The target is a response regulator from Nostocales, possibly a single domain of it.

Target sequence: MKKQNLERPRILIADDEENYRNLLTLILDNQGWKVSQASNGKEAIEKVLSLQPDLLILDYRMPGLTGAQVYRYLQLNGINLPVVLVSSEFELQKLASSLGIVHFLNKPFDIQDLLTMIQSAYDNFLIKQ

Starting nanobody, numbered sequentially along the chain: QVQLQESGGGLVQAGGSLRLSCAASGSGFTIVAMGWYRQAPGKEREFVAGIDLVDRIEYADSVKGRFTISRDNDTVYLQMNSLKPEDTAVYYCAALVFWRDDPDGPERYWGQGTQVTVSS

A model of the two together, with the target as the first chain:
Amino acid sequence: MKKQNLERPRILIADDEENYRNLLTLILDNQGWKVSQASNGKEAIEKVLSLQPDLLILDYRMPGLTGAQVYRYLQLNGINLPVVLVSSEFELQKLASSLGIVHFLNKPFDIQDLLTMIQSAYDNFLIKQ
Amino acid sequence: QVQLQESGGGLVQAGGSLRLSCAASGSGFTIVAMGWYRQAPGKEREFVAGIDLVDRIEYADSVKGRFTISRDNDTVYLQMNSLKPEDTAVYYCAALVFWRDDPDGPERYWGQGTQVTVSS
């Protein structure tokens, strides 16, 4: 019988604001996620490839590559994982729709809304496998 | 504007080697991939090799094992070994870029090309 190791699911937080990343890390770790951080778009791509996280929380505004551009890079390279786009941008819904991203949240958001969105994105991705 | 400057082409005998380089210059963009294409007379431009911003590499089957692509910042290199007459072509540098604050893209830009001629 093959023994399956029950590892904590991995989440990567890509956001250029350190205090925000640290806050989310504490919350998500308490919810059972193994959390990693990226502070810019290139680092986000590097860590998606090296760590293969189960979910990516992706800020829209980051230095170098925006979250939208990170997402397009992942699509162009056939790298698929659930993504939750976050932003304080006006009309985030229209931006997300133009990218084909269905899971998104405007900052500031209620933490319960984030947790619900993360679970929805994660569950929907597993079903489509 | 993205400007790509190729160098290193020339005439070489079969079995020889050449090293191409391409330096990208300009501002307001992030290069997400660079690479080489080639075009022989009367043929379509074809992909040769590419490297992206996290150093993932792809080669055309016809050059695997003979050509090596590498990158140093915004300069890409193509080491071409064991050259054959069928490698004779104009080699074009290409860069795939995202412009700052542009959610559309990426966009591809081309160099002017450098001639590689392999004699038998």

All structures and binding outcomes here are computed predictions, not experimental measurements.

Problem 1. The starting nanobody is the template. Its CDR2 Asp52 hydrogen-bonds to target Tyr73, and its CDR3 Phe98 packs against target Leu65, Gln69 and Arg72. What do Asp52Asn and Phe98Lys do?

Solution. Predicted affinity falls. The nanobody docks differently, with Asn52 hydrogen-bonding to target Ser120 and Asn124, and Lys98 finding no lasting partner. Either change could have loosened the original site.

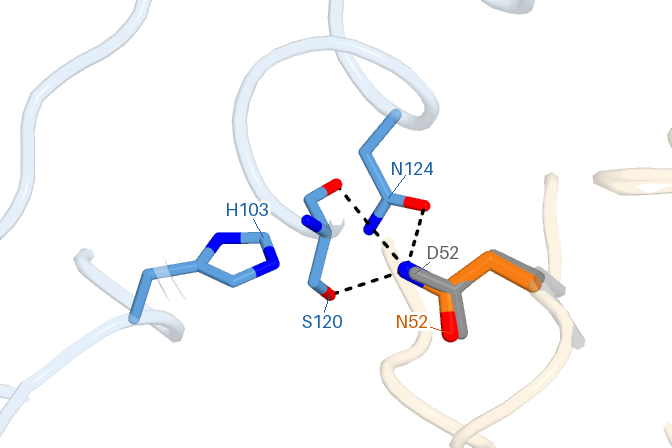
Asp52Asn near target His103, Ser120 and Asn124, with the old binder overlaid on the new pose (old side chain gray, new orange, target blue). These views use one predicted model apiece and draw its polar contacts as dashes; the text follows the consensus of the predictions, so the two can differ.

Problem 2. In CDR2, Leu53 rests on target Lys42 and Tyr73, and Val54 on target Ile45 and Glu46. How do Leu53Thr and Val54Gly fare?

Solution. The pair is computed to be very unfavorable. No reliable pose emerges, perhaps because both changes remove nonpolar surface.

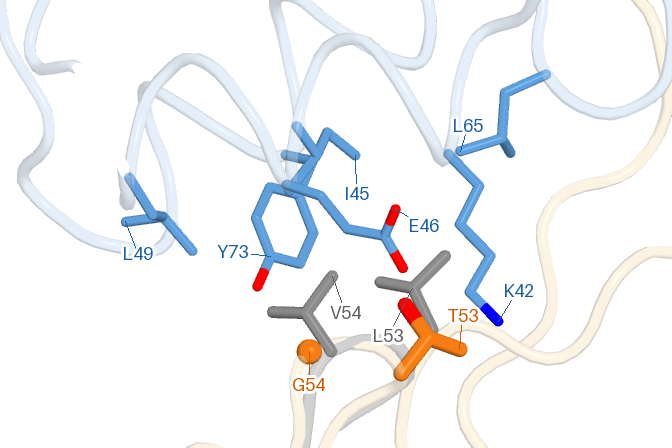
Leu53Thr and Val54Gly on the template's pose, near target Lys42, Ile45 and Glu46.

Problem 3. CDR1 Thr30 shares target Leu65 with Phe98. What follows from Thr30Tyr and Phe98Tyr?

Solution. Predicted affinity falls sharply, and the placement becomes uncertain. Added bulk at 30 may crowd the site, or the hydroxyl at 98 may lack a partner.

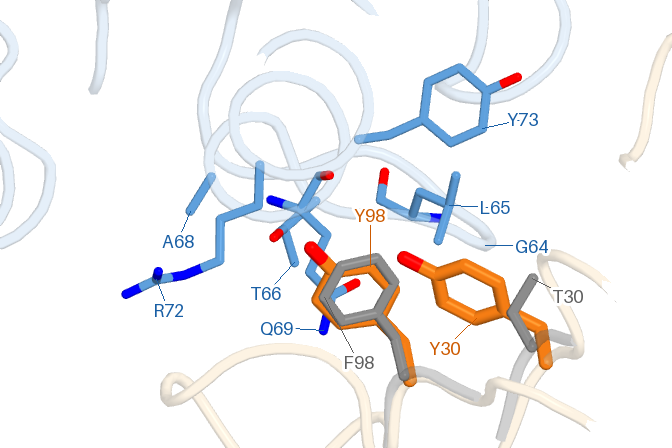
Thr30Tyr and Phe98Tyr on the template's pose, near target Leu65, Gln69 and Arg72.

Problem 4. Leu53 contacts target Tyr73, and Phe98 the neighboring target Arg72. What about Leu53Tyr with Phe98Asn?

Solution. This trial is computed to be strongly unfavorable. There is no dependable pose to inspect, but asparagine probably cannot replace the ring's broad packing surface.

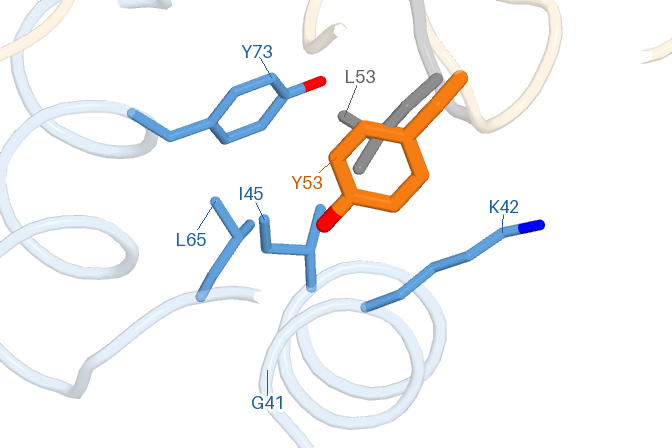
Leu53Tyr on the template's pose, near target Lys42, Ile45 and Tyr73.

Problem 5. Phe98 packs on target Gln69, to which CDR3 Asp102 makes a backbone hydrogen bond. What do Phe98Glu and Asp102Tyr bring?

Solution. They bring a large fall in predicted affinity and no settled pose. Glutamate could in principle pair with target Arg72, but the lost ring may matter more.

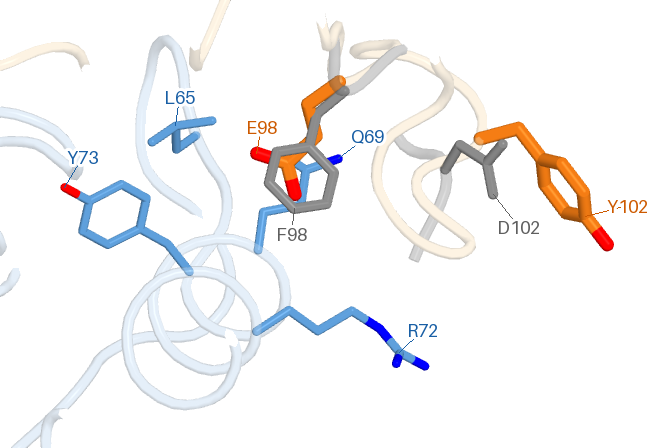
Phe98Glu and Asp102Tyr on the template's pose, near target Gln69 and Arg72.

Problem 6. Leu53 lies against target Lys42 and Tyr73, while CDR3 Asp101 forms a salt bridge with target Arg61. How do Leu53Trp and Asp101Trp compare?

Solution. Predicted affinity falls steeply, leaving the docking unresolved. Tryptophan may be too large at 53, and at 101 it cannot form a salt bridge.

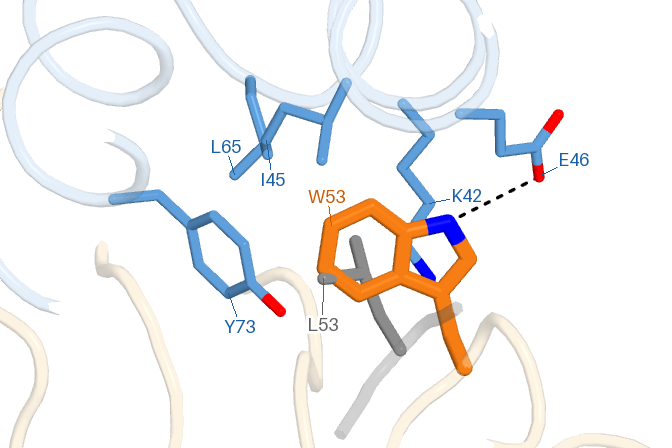
Leu53Trp near target Lys42, Ile45 and Tyr73.

Problem 7. CDR2 Arg56 packs on target Leu49, and CDR3 Gly105 grazes target Arg72. What do Arg56Glu and Gly105Pro do?

Solution. Predicted affinity is essentially unchanged, so the template stays. Pro105 packs on target Arg72, but Glu56 only brushes target Leu49 and Tyr73. Binder Arg71 also nears the like-charged target Lys42. Gains and losses may cancel.

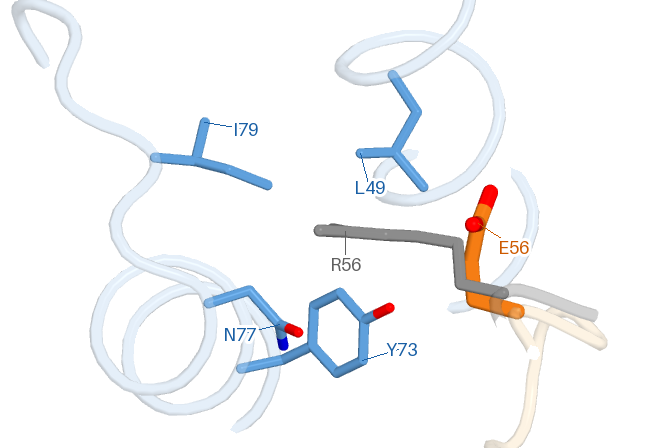
Arg56Glu near target Leu49 and Tyr73.

Problem 8. Phe98 and Asp102 both engage target Gln69. What is the effect of Phe98Tyr with Asp102Gln?

Solution. The computed effect is very unfavorable, with no trustworthy pose. Tyr98 is shared with trial 3, which casts suspicion on its hydroxyl without isolating it.

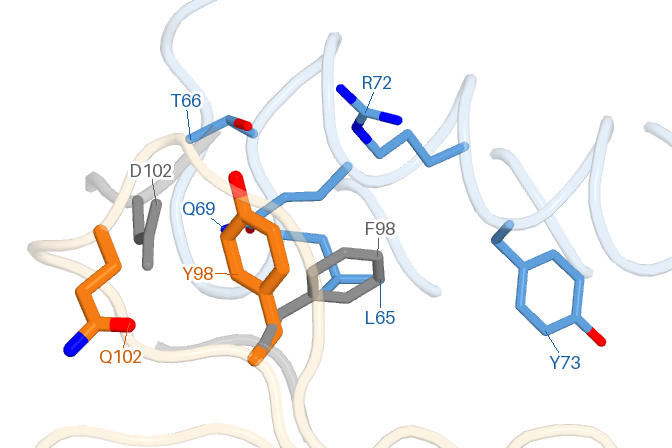
Phe98Tyr and Asp102Gln on the template's pose, near target Gln69 and Arg72.

Problem 9. CDR3 Asp104 and Gly105 each make only glancing contact with target Arg72. What comes of Asp104Gly and Gly105Trp?

Solution. Predicted affinity rises, and this variant becomes the template. Trp105 spreads across target Arg72, Gln75 and Leu76, while Gly104 still just grazes Arg72. Binder Val32 trades target Leu65 for Tyr73. The indole plausibly covers unused helix surface, and glycine may help the loop accommodate it.

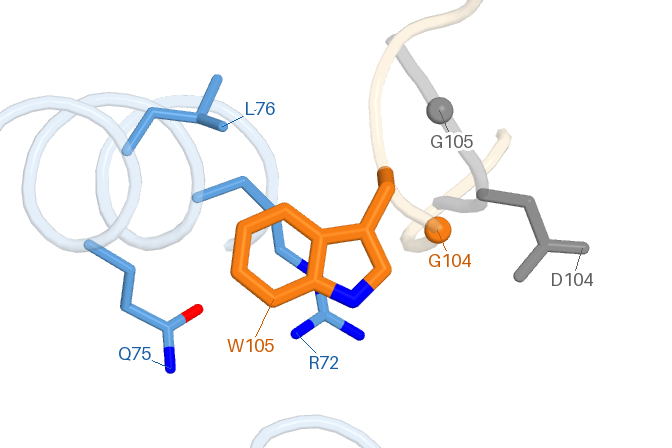
Asp104Gly and Gly105Trp near target Arg72, Gln75 and Leu76.

Problem 10. CDR3 Leu96 skims target Leu76, and Phe98 packs on target Leu65, Gln69 and Arg72. How do Leu96Ile and Phe98Arg fare?

Solution. Predicted affinity falls far below the template's, and no pose is convincing. Arg98 would replace a nonpolar ring with positive charge beside target Arg72, although Ile96 may contribute too.

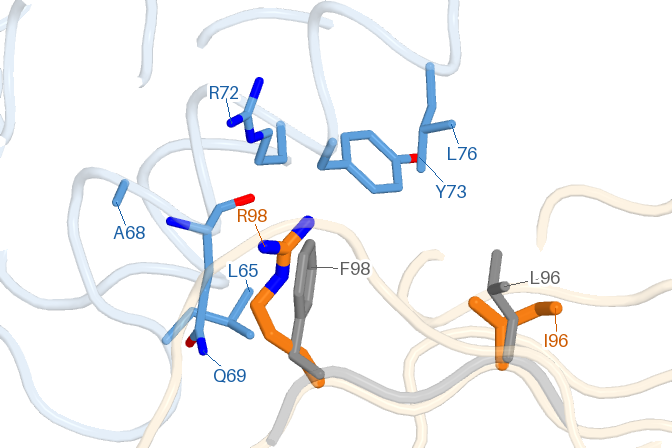
Leu96Ile and Phe98Arg on the template's pose, near target Arg72 and Leu76.

Problem 11. CDR1 Val32 now packs on target Tyr73, and CDR3 Pro106 on target Leu76. What about Val32Ile and Pro106Asp?

Solution. The combination is computed to be highly unfavorable. Both contacts survive, and Asp106 adds a salt bridge to target Arg72. However, Phe98 loses target Leu65, Trp99 its backbone hydrogen bond to target Gln69, and Asp101 its bridge to target Arg61. Proline may have been holding the loop in shape.

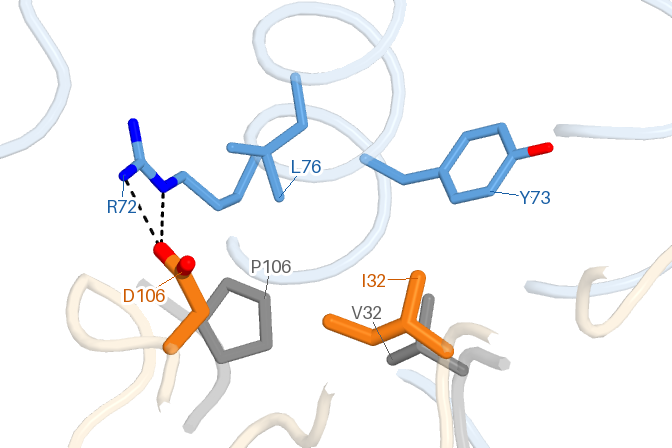
Val32Ile and Pro106Asp near target Arg72, Tyr73 and Leu76.

Problem 12. Val32 and Phe98 contact adjacent target residues, Tyr73 and Arg72 respectively. What do Val32Ala and Phe98Lys do?

Solution. Predicted affinity falls a long way, with no credible docking. Alanine offers less packing surface, and lysine probably suits the ring's site poorly.

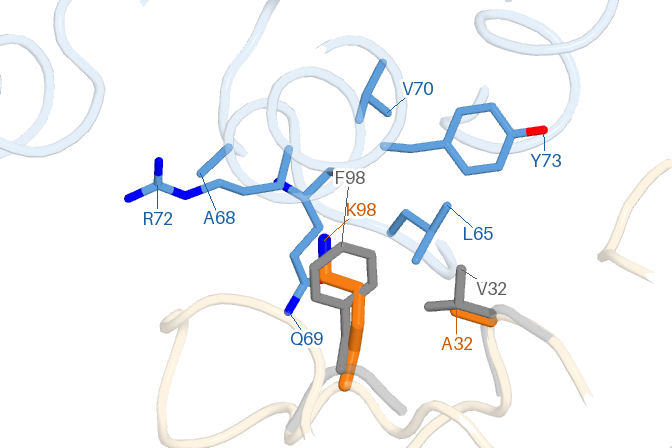
Val32Ala and Phe98Lys on the template's pose, near target Arg72 and Tyr73.

Problem 13. Asp102 and CDR3 Pro103 make backbone hydrogen bonds to target Gln69 and Arg72 respectively, and Pro103 also packs on target Leu95. What follows from Asp102Leu and Pro103Phe?

Solution. A large fall in predicted affinity follows. Phe103 keeps proline's contacts, but Leu102 has no stable partner. Val32 leaves target Tyr73, Asp101 loses its salt bridge, and binder Arg71 approaches target Lys42. Two bulky hydrophobic residues may distort this turn.

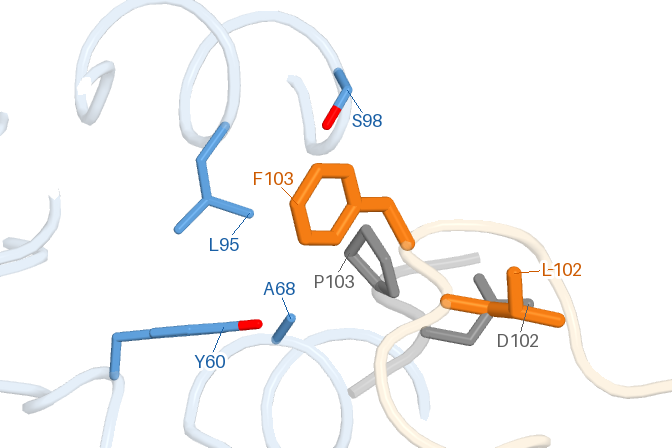
Asp102Leu and Pro103Phe near target Tyr60, Ala68 and Leu95.

Problem 14. Val54 sits on target Ile45 and Glu46, and Gly104 brushes target Arg72. How do Val54Tyr and Gly104Trp compare?

Solution. They are computed to be strongly unfavorable, and the pose is undetermined. One or both positions may lack room for a ring.

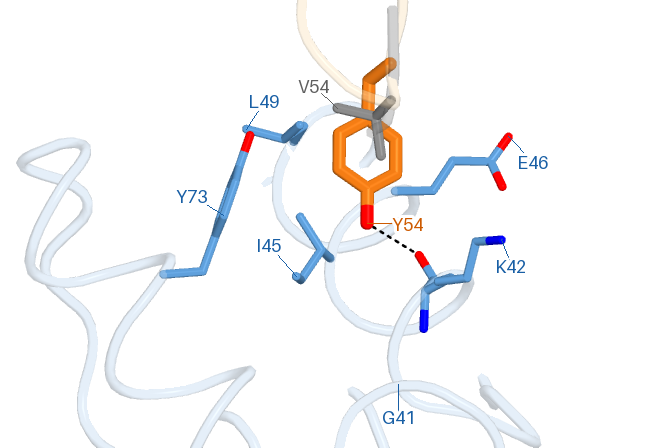
Val54Tyr near target Ile45, Glu46 and Leu49.

Problem 15. Leu53 packs on target Lys42, while Pro103 contacts target Arg72 and Leu95. What is the effect of Leu53Ile and Pro103Asp?

Solution. The computed effect is favorable, and both changes enter the template. Asp103 retains proline's contacts, hydrogen-bonds to target Tyr60, and packs on Tyr60 and Ala68. Ile53 only lightly touches target Lys42, Leu65 and Tyr73. The new hydrogen bond is a plausible cause, though neither change is tested alone.

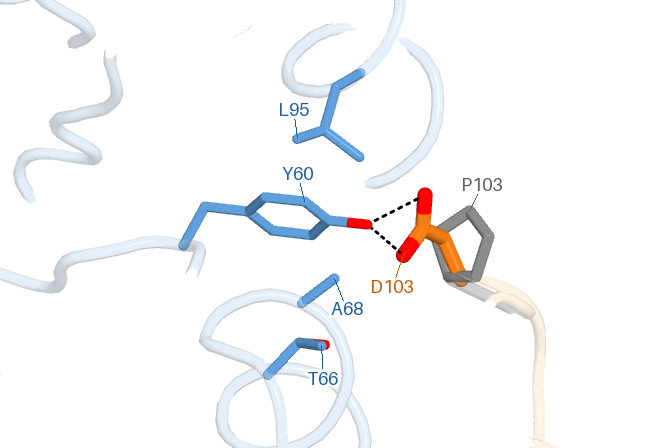
Pro103Asp near target Tyr60, Ala68 and Leu95.

Problem 16. CDR3 Arg100 has no persistent target contact, and Asp102 makes its backbone hydrogen bond to target Gln69. What about Arg100Lys and Asp102Ser?

Solution. Predicted affinity holds roughly level, and the template is retained. Lys100 grazes target Gln69, and Ser102 preserves the backbone bond, suggesting that another small polar residue can serve here.

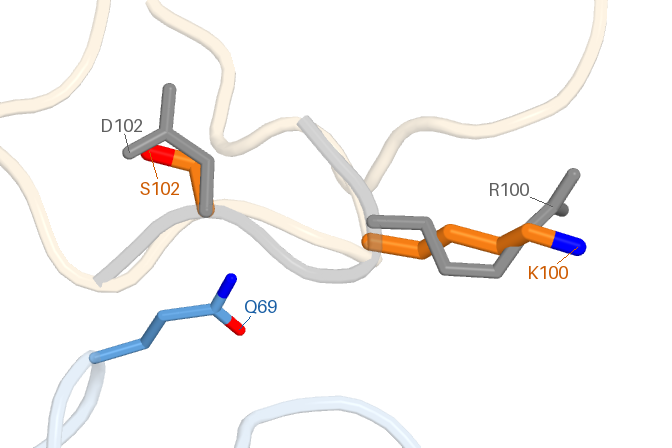
Arg100Lys and Asp102Ser near target Gln69.

The best design comes from trial 15 and carries Leu53Ile, Pro103Asp, Asp104Gly and Gly105Trp. Its predicted affinity is far above the starting nanobody's, and its interface is modelled with confidence.

Final sequence: QVQLQESGGGLVQAGGSLRLSCAASGSGFTIVAMGWYRQAPGKEREFVAGIDIVDRIEYADSVKGRFTISRDNDTVYLQMNSLKPEDTAVYYCAALVFWRDDDGWPERYWGQGTQVTVSS

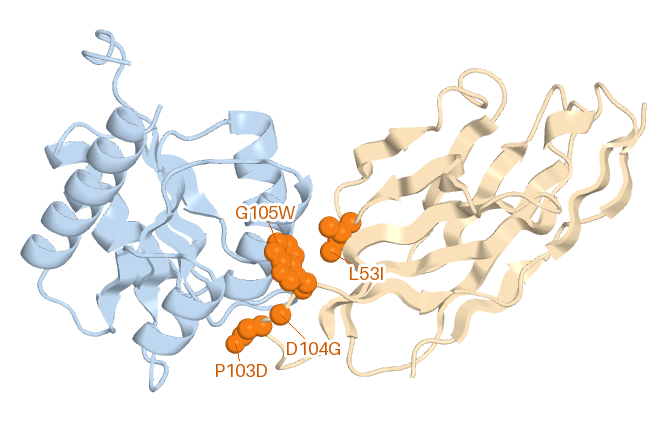
The final complex, with the target pale blue, the binder pale orange and side chains that differ from the start as orange spheres.

The predictions favor a binder whose CDR3 covers the target helix running from Ala68 to Leu76. Phenylalanine at binder position 98 packs on target Leu65, Gln69 and Arg72, and every trial replacing it is unfavorable, though always alongside another change. Tryptophan at 105, paired with glycine at 104, extends the packing to target Gln75 and Leu76. Aspartate at 103 adds a hydrogen bond to target Tyr60, while Trp99 and a small polar residue at 102 maintain backbone bonds to target Gln69.

In CDR2, the predictions favor keeping Asp52 against target Tyr73, leucine or isoleucine at 53, and a compact valine at 54 against target Ile45 and Glu46. Since all changes come in pairs, the cautions are tentative: avoid polar or charged replacements for Phe98, large rings at 53 and 54, bulky residues at 102, and trading Pro106 for a salt bridge at the expense of the loop's other contacts.